Side-chain substitutions in a nanobody against ketosteroid isomerase

The target was a ketosteroid isomerase from Flavobacteriaceae: MNPFNVEVIDNLYKAFAKGEIPKVLELMDPKVVWNEAESNAYADGNPYIGPEAVLNGVFARIGAEHEYFKLEDVKLNNMFDNKVLATLRYDAMYKNGKAYNAQVAHLWTLEDGKITNFQQFTDTKKLADASAN

The starting binder was a nanobody of 123 residues: EVQLVESGGGLVQAGGSLRLFCAASGFTVSDYQMSWLRQAPGKRREWVALIGSGGRTYYADSVKDRFTISRDNAKNTVSLQMNSLKPEDTAIYFCARAGGPVTENDYKIRFYWGQGTQVTVSS

The two are predicted to dock like this:
């Protein structure tokens, strides 16, 4: 297990929370494979390949559509095979006033301190309901 | 109090250029990621460009190589230079700030934007 991998993911979440998306993208490998969870509104472009695809398909849409987006109760678990499992909750609100609080897991894979894979897992009903009109 | 005021919108013919400005008050633009968003009638609001606090820029694929985001720290402004405009660029354009006052261990991001400025591109 590489203890540096947890630090990379912690730095990613801190940069995201500050709204510094360029710093988040710098932690990604140029060929990162990124998958949003089933029933997440942003899963429609899965898989996203590369940091700019992730920006356009995910982070930019979060910023354009949400009033706020909070990561709660973040716990990082270092794993074998250069993986980090994060468990957390989303506490978020769309601009139209629809809010959600859902359990989330993120499975991160790293190589040489860069993120090569991301898979999100979540409460599909809560996310689908929040994004419905 | 955070305020963002967009200006510079107008009517322009396809192929033309326009420069949008965003005056910020209540915060220093260089401390935050700043963005331009746009919303065409009947469409969802979409992201156009961003500039991070470190000065790194990113663009939506639909505007890449035609639009340039920049900031003037002395004037506390952000601007969007729009070249080779197309009718599809017709929208209300919003200046946006991501993030709020960051406290320790606060993973919450808030998004702020102004009233917008209309850009209309005629064929």
């Amino acid at each position: 297990m590489n203890p540096f991998n947890v630090e990379v993911i912690d730095n990613l979440y801190k940069a995201f929370a500050k709204g510094e998306i360029p710093k988040v993208l710098e932690l990604m490998d140029p060929k990162v494979v990124w998958n949003e969870a089933e029933s997440n509104a942003y899963a429609d472009g899965n898989p996203y390949i590369g940091p700019e695809a992730v920006l356009n398909g995910v982070f930019a849409r979060i910023g354009a559509e949400h009033e706020y987006f909070k990561l709660e109760d973040v716990k990082l678990n270092n794993m074998f095979d250069n993986k980090v499992l994060a468990t957390l909750r989303y506490d978020a609100m769309y601009k139209n006033g629809k809010a959600y609080n859902a359990q989330v897991a993120h499975l991160w894979t790293l190589e040489d301190g860069k993120i090569t894979n991301f898979q999100q897992f979540t409460d599909t009903k809560k996310l689908a309901d929040a994004s419905a009109n | 109090e955070v305020q963002l005021v967009e200006s510079g919108g107008g009517l322009v013919q396809a192929g033309g250029s326009l420069r949008l400005f965003c005056a910020a008050s209540g915060f220093t633009v260089s401390d935050y990621q700043m963005s331009w968003l746009r919303q065409a009638p009947g469409k969802r609001r979409e992201w156009v460009a961003l500039i991070g606090s470190g000065g790194r820029t990113y663009y939506a694929d639909s505007v890449k190589d035609r639009f340039t985001i920049s900031r003037d720290n002395a004037k506390n402004t952000v601007s969007l230079q729009m070249n080779s405009l197309k009718p599809e660029d017709t929208a209300i354009y919003f200046c946006a700030r991501a993030g709020g006052p960051v406290t320790e261990n606060d993973y919450k991001i808030r998004f702020y934007w102004g009233q917008g400025t209309q850009v209309t591109v005629s064929s």

Residues are numbered sequentially along each chain, not by an antibody scheme. Every structure and outcome here was predicted by computation, and none was confirmed by experiment.

The site comprised two helical stretches of the target, roughly D10 to E26 and E52 to E65, and a strand from E67 to E72. The binder's CDR3 loop lay along that strand, with Y107, I109 and F111 making backbone hydrogen bonds to target L71, F69 and E67 respectively. Binder Q33, W47, L50 and Y58 covered a hydrophobic patch around target I21, P22 and L55, while binder R44, R56 and K64 paired with target E65, E26 and E52.

The first candidate carried Y107→W and F111→Q, and owing to this pair the predicted complex weakened greatly. Y107 had hydrogen-bonded to target D10 and rested against Y13, K14 and L71, while F111 had lain against target I62, H66 and Y68. The variant could not be placed reliably. Tryptophan lacks the hydroxyl and glutamine lacks the ring, so either could have been responsible.

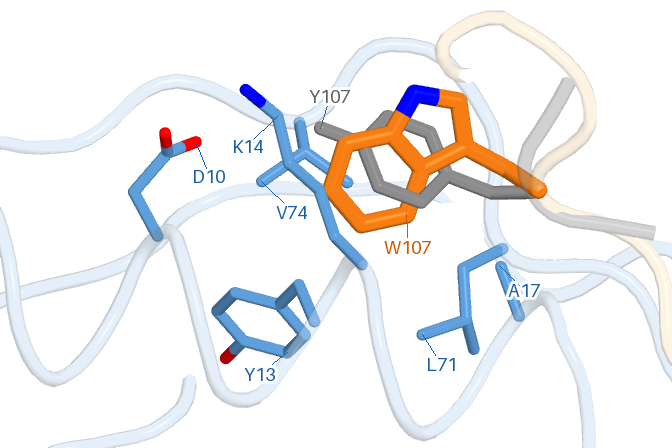
Y107→W beside target D10, Y13, K14 and L71, with the old side chain gray, the new one orange and target residues blue. The close-ups each come from a single predicted structure, whose polar contacts are dashed; the text follows the consensus of the predictions, so the two can differ.

For I109→V, predicted binding to the target was much higher. Valine, one carbon smaller, kept the packing against target F16, A17 and F69 and the backbone bond to F69, but no longer reached G19. Binder R110 gained contact with target Y68, and binder V102 left target K18. The smaller branched side chain may have let the loop settle more comfortably. This became the best design so far.

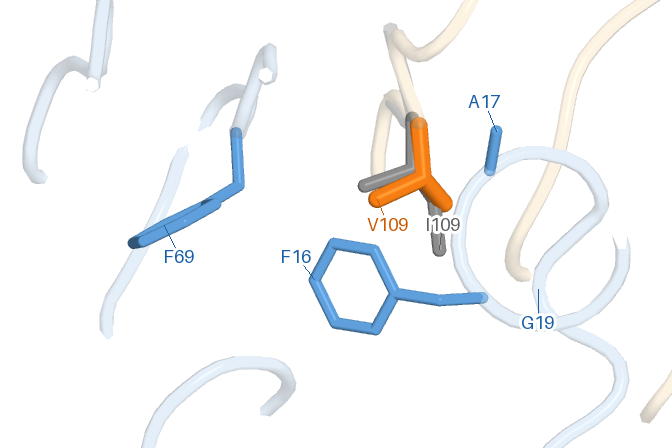
I109→V among target F16, A17, G19 and F69.

After D106→Y, V109→Y and F111→Q, the binder showed a large loss in predicted affinity relative to the best design so far. D106 had made no steady contact, but V109 and F111 had both gripped the target strand. No dependable binding mode emerged. Tyrosine may have been too large for the space by target F16, and glutamine a poor replacement for an aromatic ring.

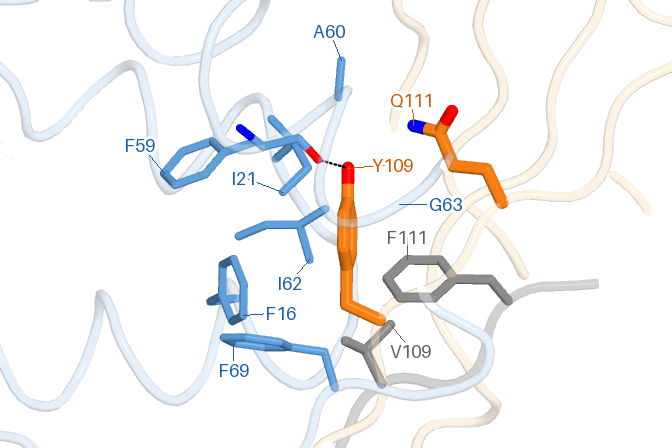
V109→Y and F111→Q near target F16, I21, I62 and F69.

Computed affinity following Y32→R and K108→R turned out much lower. Y32 had only grazed target E20, and K108 had lain against target Y68 and K70. The variant had no trustworthy placement, and these modest contacts do not explain so large a loss.

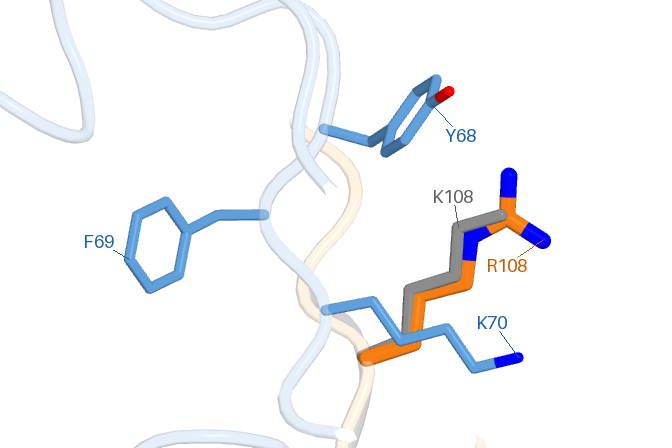
K108→R beside target Y68, F69 and K70.

In the candidate with Y32→T, A98→M and D106→N, modelled recognition of the target was far poorer. None of the original residues had made substantial contact, although A98 brushed target K18 and G19. The binder's position became uncertain. As in the previous candidate, replacing Y32 may have disturbed the binder's own loops, or methionine may have crowded the base of CDR3.

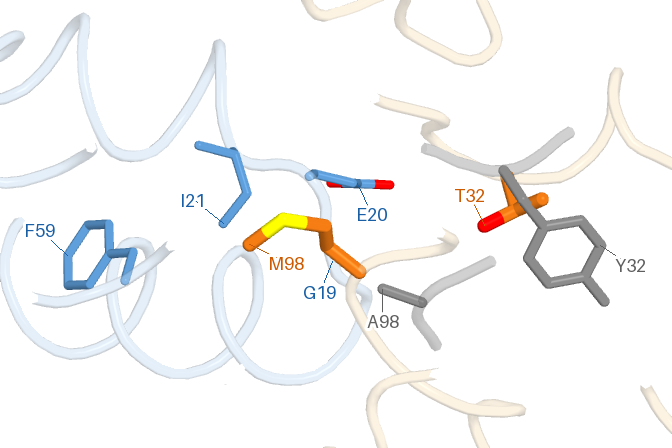
A98→M and Y32→T near target G19, E20, I21 and F59.

Together, D106→N and K108→E strengthened predicted binding. Where aspartate had made no steady contact, N106 lay against target K70 and hydrogen-bonded to the backbone of D73. E108 gave up target Y68 but stayed against K70, no longer placing a positive charge beside it. New backbone bonds joined binder G100 to target A17 and binder N105 to target D73, suggesting a better seated loop, although binder R110 lost a salt bridge to target E67. Both substitutions were carried forward.

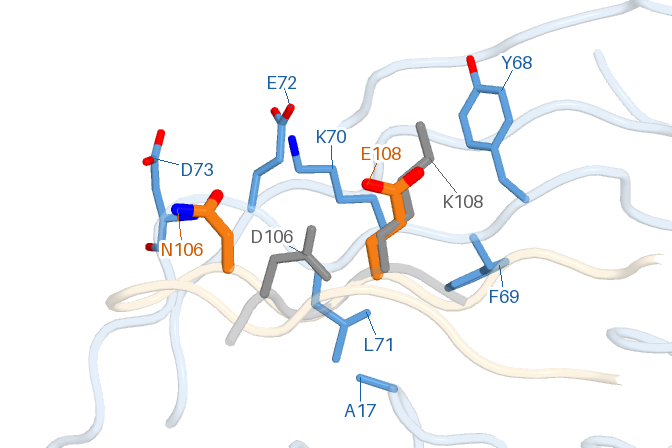
K108→E and D106→N along target Y68 to D73.

Owing to L50→M and E108→V, the modelled complex weakened sharply. L50 had touched target P22, and the longer methionine also reached I21 and L55, while V108 stayed against target K70. However, binder Q33 and S53 lost hydrogen bonds to target G19 and E20, and binder R44 traded target E65 for D44, near the like-charged R61. The extra packing may have come at the expense of these polar contacts.

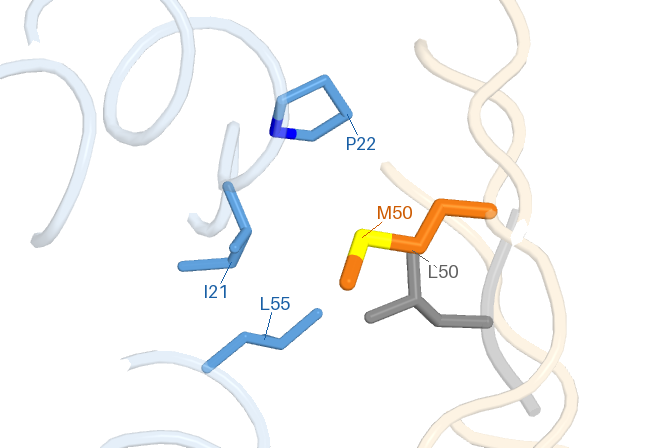
L50→M against target I21, P22 and L55.

For R56→D and V109→P, expected binding was much lower. R56 had formed a salt bridge with target E26, which aspartate would tend to repel. V109 had bonded to the backbone of target F69, and proline, lacking an amide hydrogen, suits strand pairing poorly. With no reliable structure for the variant, both explanations remained inferences.

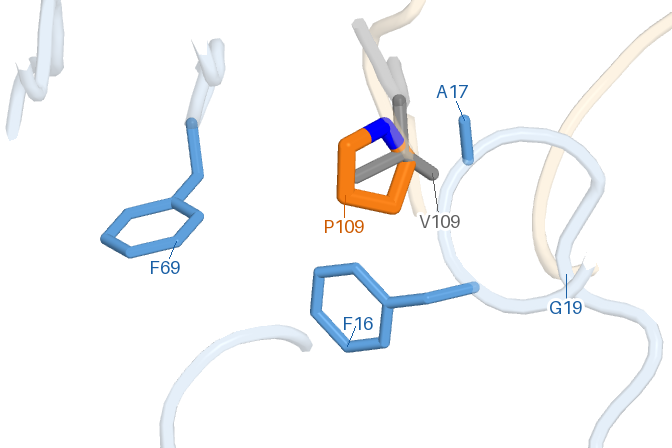
V109→P among target F16, A17, G19 and F69.

After P101→D, N106→D and E108→V, the binder showed a gain in predicted affinity over the best design so far. D101, like proline, only skimmed target A17. The restored D106 kept the bond to target D73 and added a salt bridge to K70, despite lying near the like-charged E72. V108 still rested on target K70, and valine generally favors extended backbones. The salt bridge plausibly helped, but no substitution was tested alone. All three were kept.

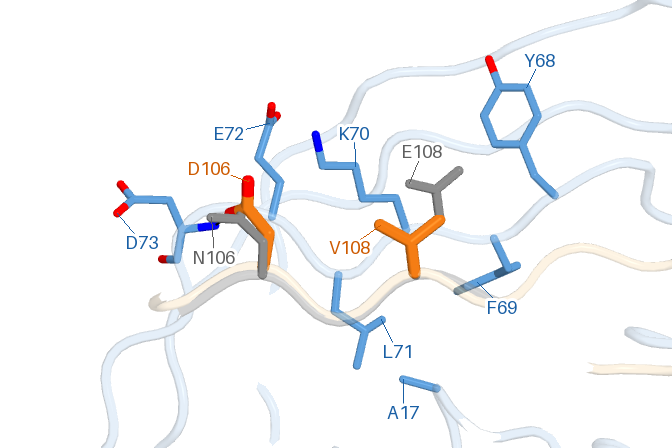
N106→D and E108→V along target Y68 to D73.

Predicted affinity following Y58→K and V109→I turned out far lower. Y58 had spread across target P22, L25, E52 and L55, a mostly nonpolar surface ill suited to lysine, and isoleucine reversed the earlier favorable trimming beside target F16. No convincing complex was obtained, and either change could have contributed.

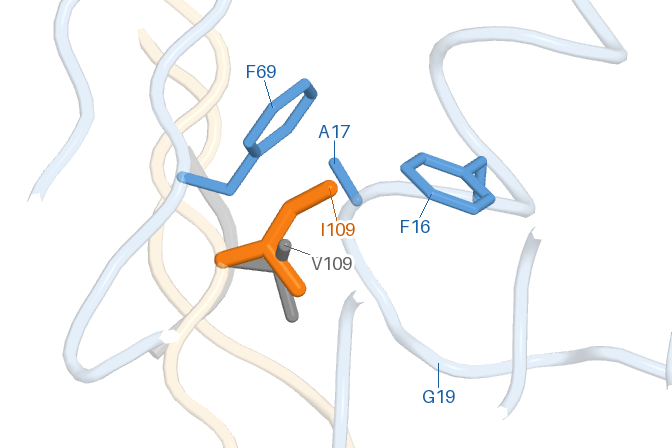
V109→I among target F16, A17, G19 and F69.

In the candidate with R56→E and V109→I, computed recognition was poorer. By this stage R56 touched target P22 without its earlier salt bridge. Glutamate kept that contact but put a negative charge near target E26. I109 had the same partners as valine, and binder S53 lost its hydrogen bond to target E20. Repulsion and extra bulk were both plausible costs.

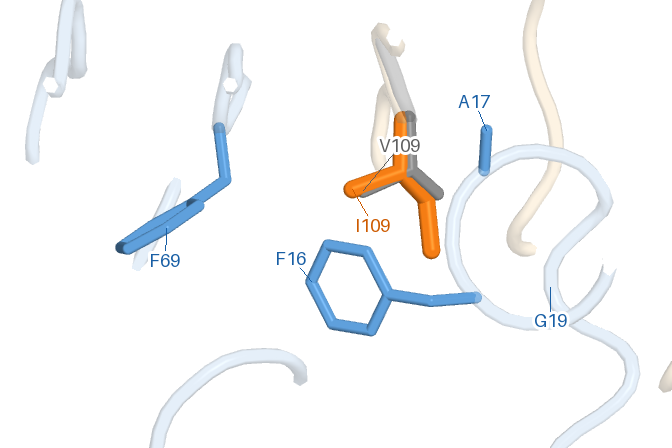
V109→I beside target F16, A17, G19 and F69.

The pair S53→R and R110→K greatly weakened predicted binding. R53 replaced serine's hydrogen bond to target E20 with a salt bridge, but K110 scarcely reached target Y68, where arginine had packed, and binder L37 lost target A64. A new salt bridge was thus no guarantee of a better interface.

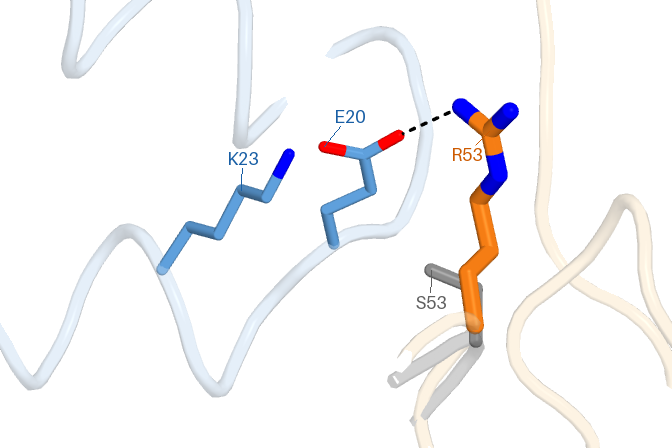
S53→R beside target E20 and K23.

With G100→Y, V108→D and F111→Y, the predicted complex became much weaker. Y100 touched target K18 but lacked glycine's backbone bond to A17. Y111 kept its bond to target E67 and added one to K95, but lost Y68. D108 remained against target K70, while binder D106 lost its salt bridge there and binder V109 stopped packing against target F69. The loop appeared to have loosened at several points.

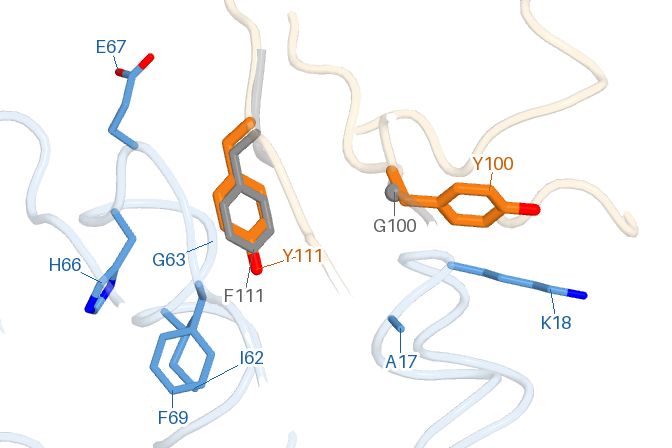
F111→Y and G100→Y near target A17, K18, I62, H66 and E67.

For Y107→F and V109→K, modelled binding was much lower. Phenylalanine removed the hydroxyl suited to bonding with target D10, and lysine brought a long, charged side chain to the nonpolar space by target F16, A17 and F69. The variant's placement was too uncertain to show which mattered more.

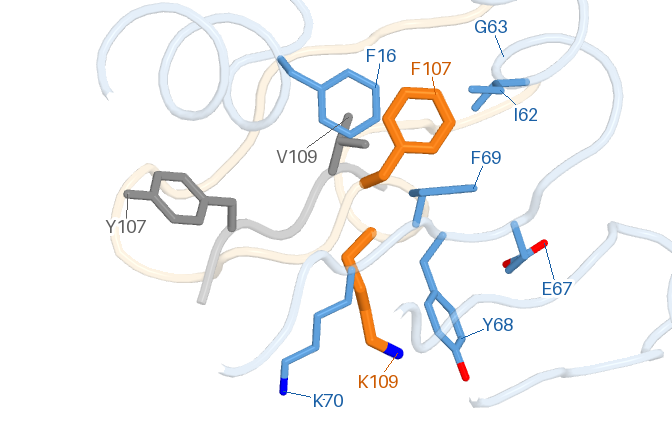
Y107→F and V109→K laid onto the earlier design's pose, near target F16, I62 and E67 to K70.

After Y58→K alone, the binder showed a large loss in expected affinity. Again no reliable complex emerged, and this time the cause was a single substitution, sufficient without V109→I. The tyrosine ring probably supplied a broad cover for target P22, L25 and L55, which possible pairing of lysine with target E52 could not replace.

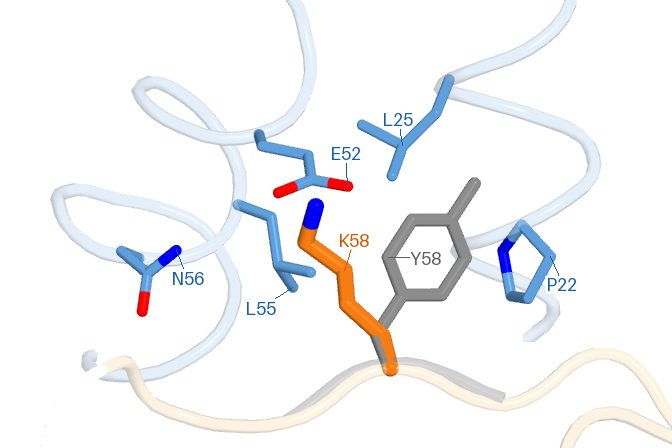
Y58→K laid onto the earlier design's pose, near target P22, L25, E52 and L55.

Computed affinity following S53→T and R110→E turned out far lower. T53 lost the hydrogen bond to target E20, and E110 made only glancing contact with target E67 and Y68. Binder D106 also lost its salt bridge to target K70. Positions 53 and 110 had again changed together, so their effects could not be separated.

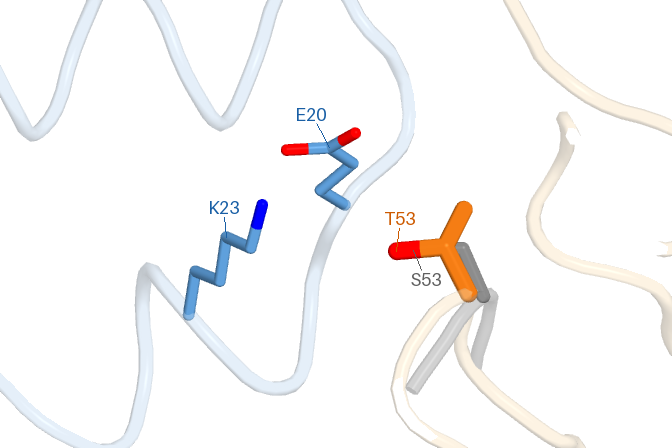
S53→T beside target E20 and K23.

In the candidate with D101→E, E104→D and D106→S, predicted recognition was about the same. Position 101 still only grazed target A17, and 104 still had no steady partner. S106 gave up the salt bridge to target K70 and the bond to D73, but also removed a like charge near E72, so the effects may have cancelled. The best design so far was retained.

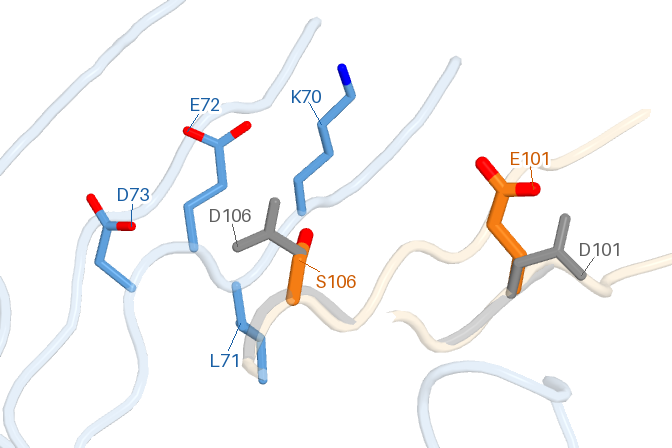
D106→S and D101→E, with target K70, L71, E72 and D73.

Together, D31→N, L50→Y and G100→R greatly weakened modelled binding. N31 lost a faint contact with target E20. The bulkier Y50 reached target E20 and I21 as well as P22, and R100 kept the backbone bond to target A17 but brought positive charge near K18. The binder shifted, its Q33 losing target I21 and its L37 losing target A64, perhaps through crowding, repulsion or both.

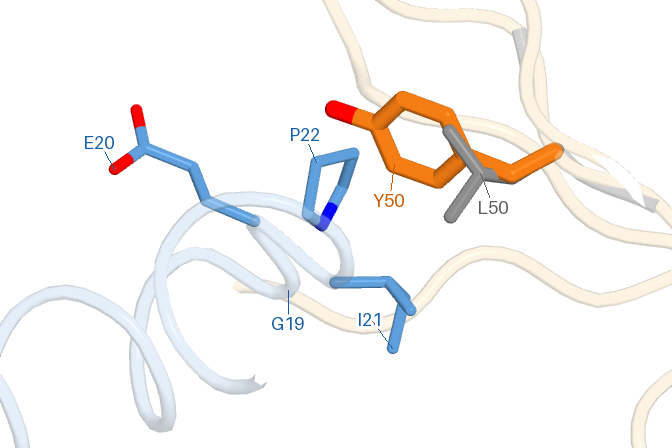
L50→Y near target G19 to P22, with the old binder laid onto the new pose.

The best design overall was that of the ninth candidate: EVQLVESGGGLVQAGGSLRLFCAASGFTVSDYQMSWLRQAPGKRREWVALIGSGGRTYYADSVKDRFTISRDNAKNTVSLQMNSLKPEDTAIYFCARAGGDVTENDYVVRFYWGQGTQVTVSS

It differed from the start by P101→D, K108→V and I109→V, position 106 having returned to aspartate. Its predicted binding was far better than that of the starting design, and its interface was modelled with confidence.

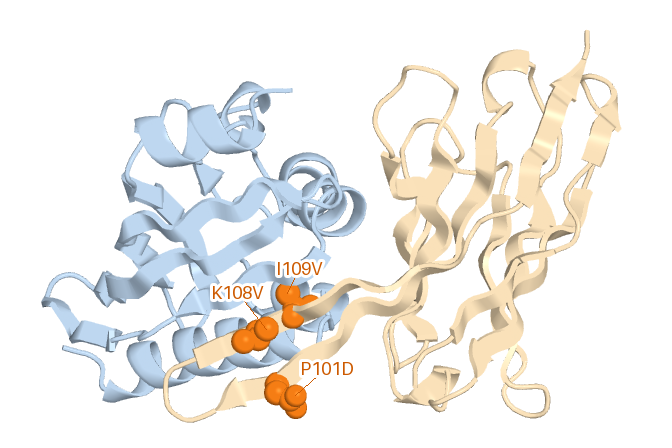
The final complex, with the target pale blue, the binder pale orange and the side chains changed from the start as orange spheres.

The predictions favored a CDR3 that paired its backbone with the target strand and presented tyrosine at 107, valine at 109 and phenylalanine at 111. The clearest preferences, each shown by a single substitution, were for the small branched V109 beside target F16 and F69, and for the aromatic Y58 over target P22, L25 and L55. Evidence elsewhere came from combined changes. It favored keeping binder Y32, L50, S53, R56, G100 and R110, accepted valine or glutamate at 108, and left some freedom at 101, 104 and 106.

The changes to avoid, on these predictions, were bulk, charge or proline at binder position 109, lysine at 58, replacement of the rings at 107 and 111, larger side chains at 50 and 100, and an acidic residue at 56 facing target E26.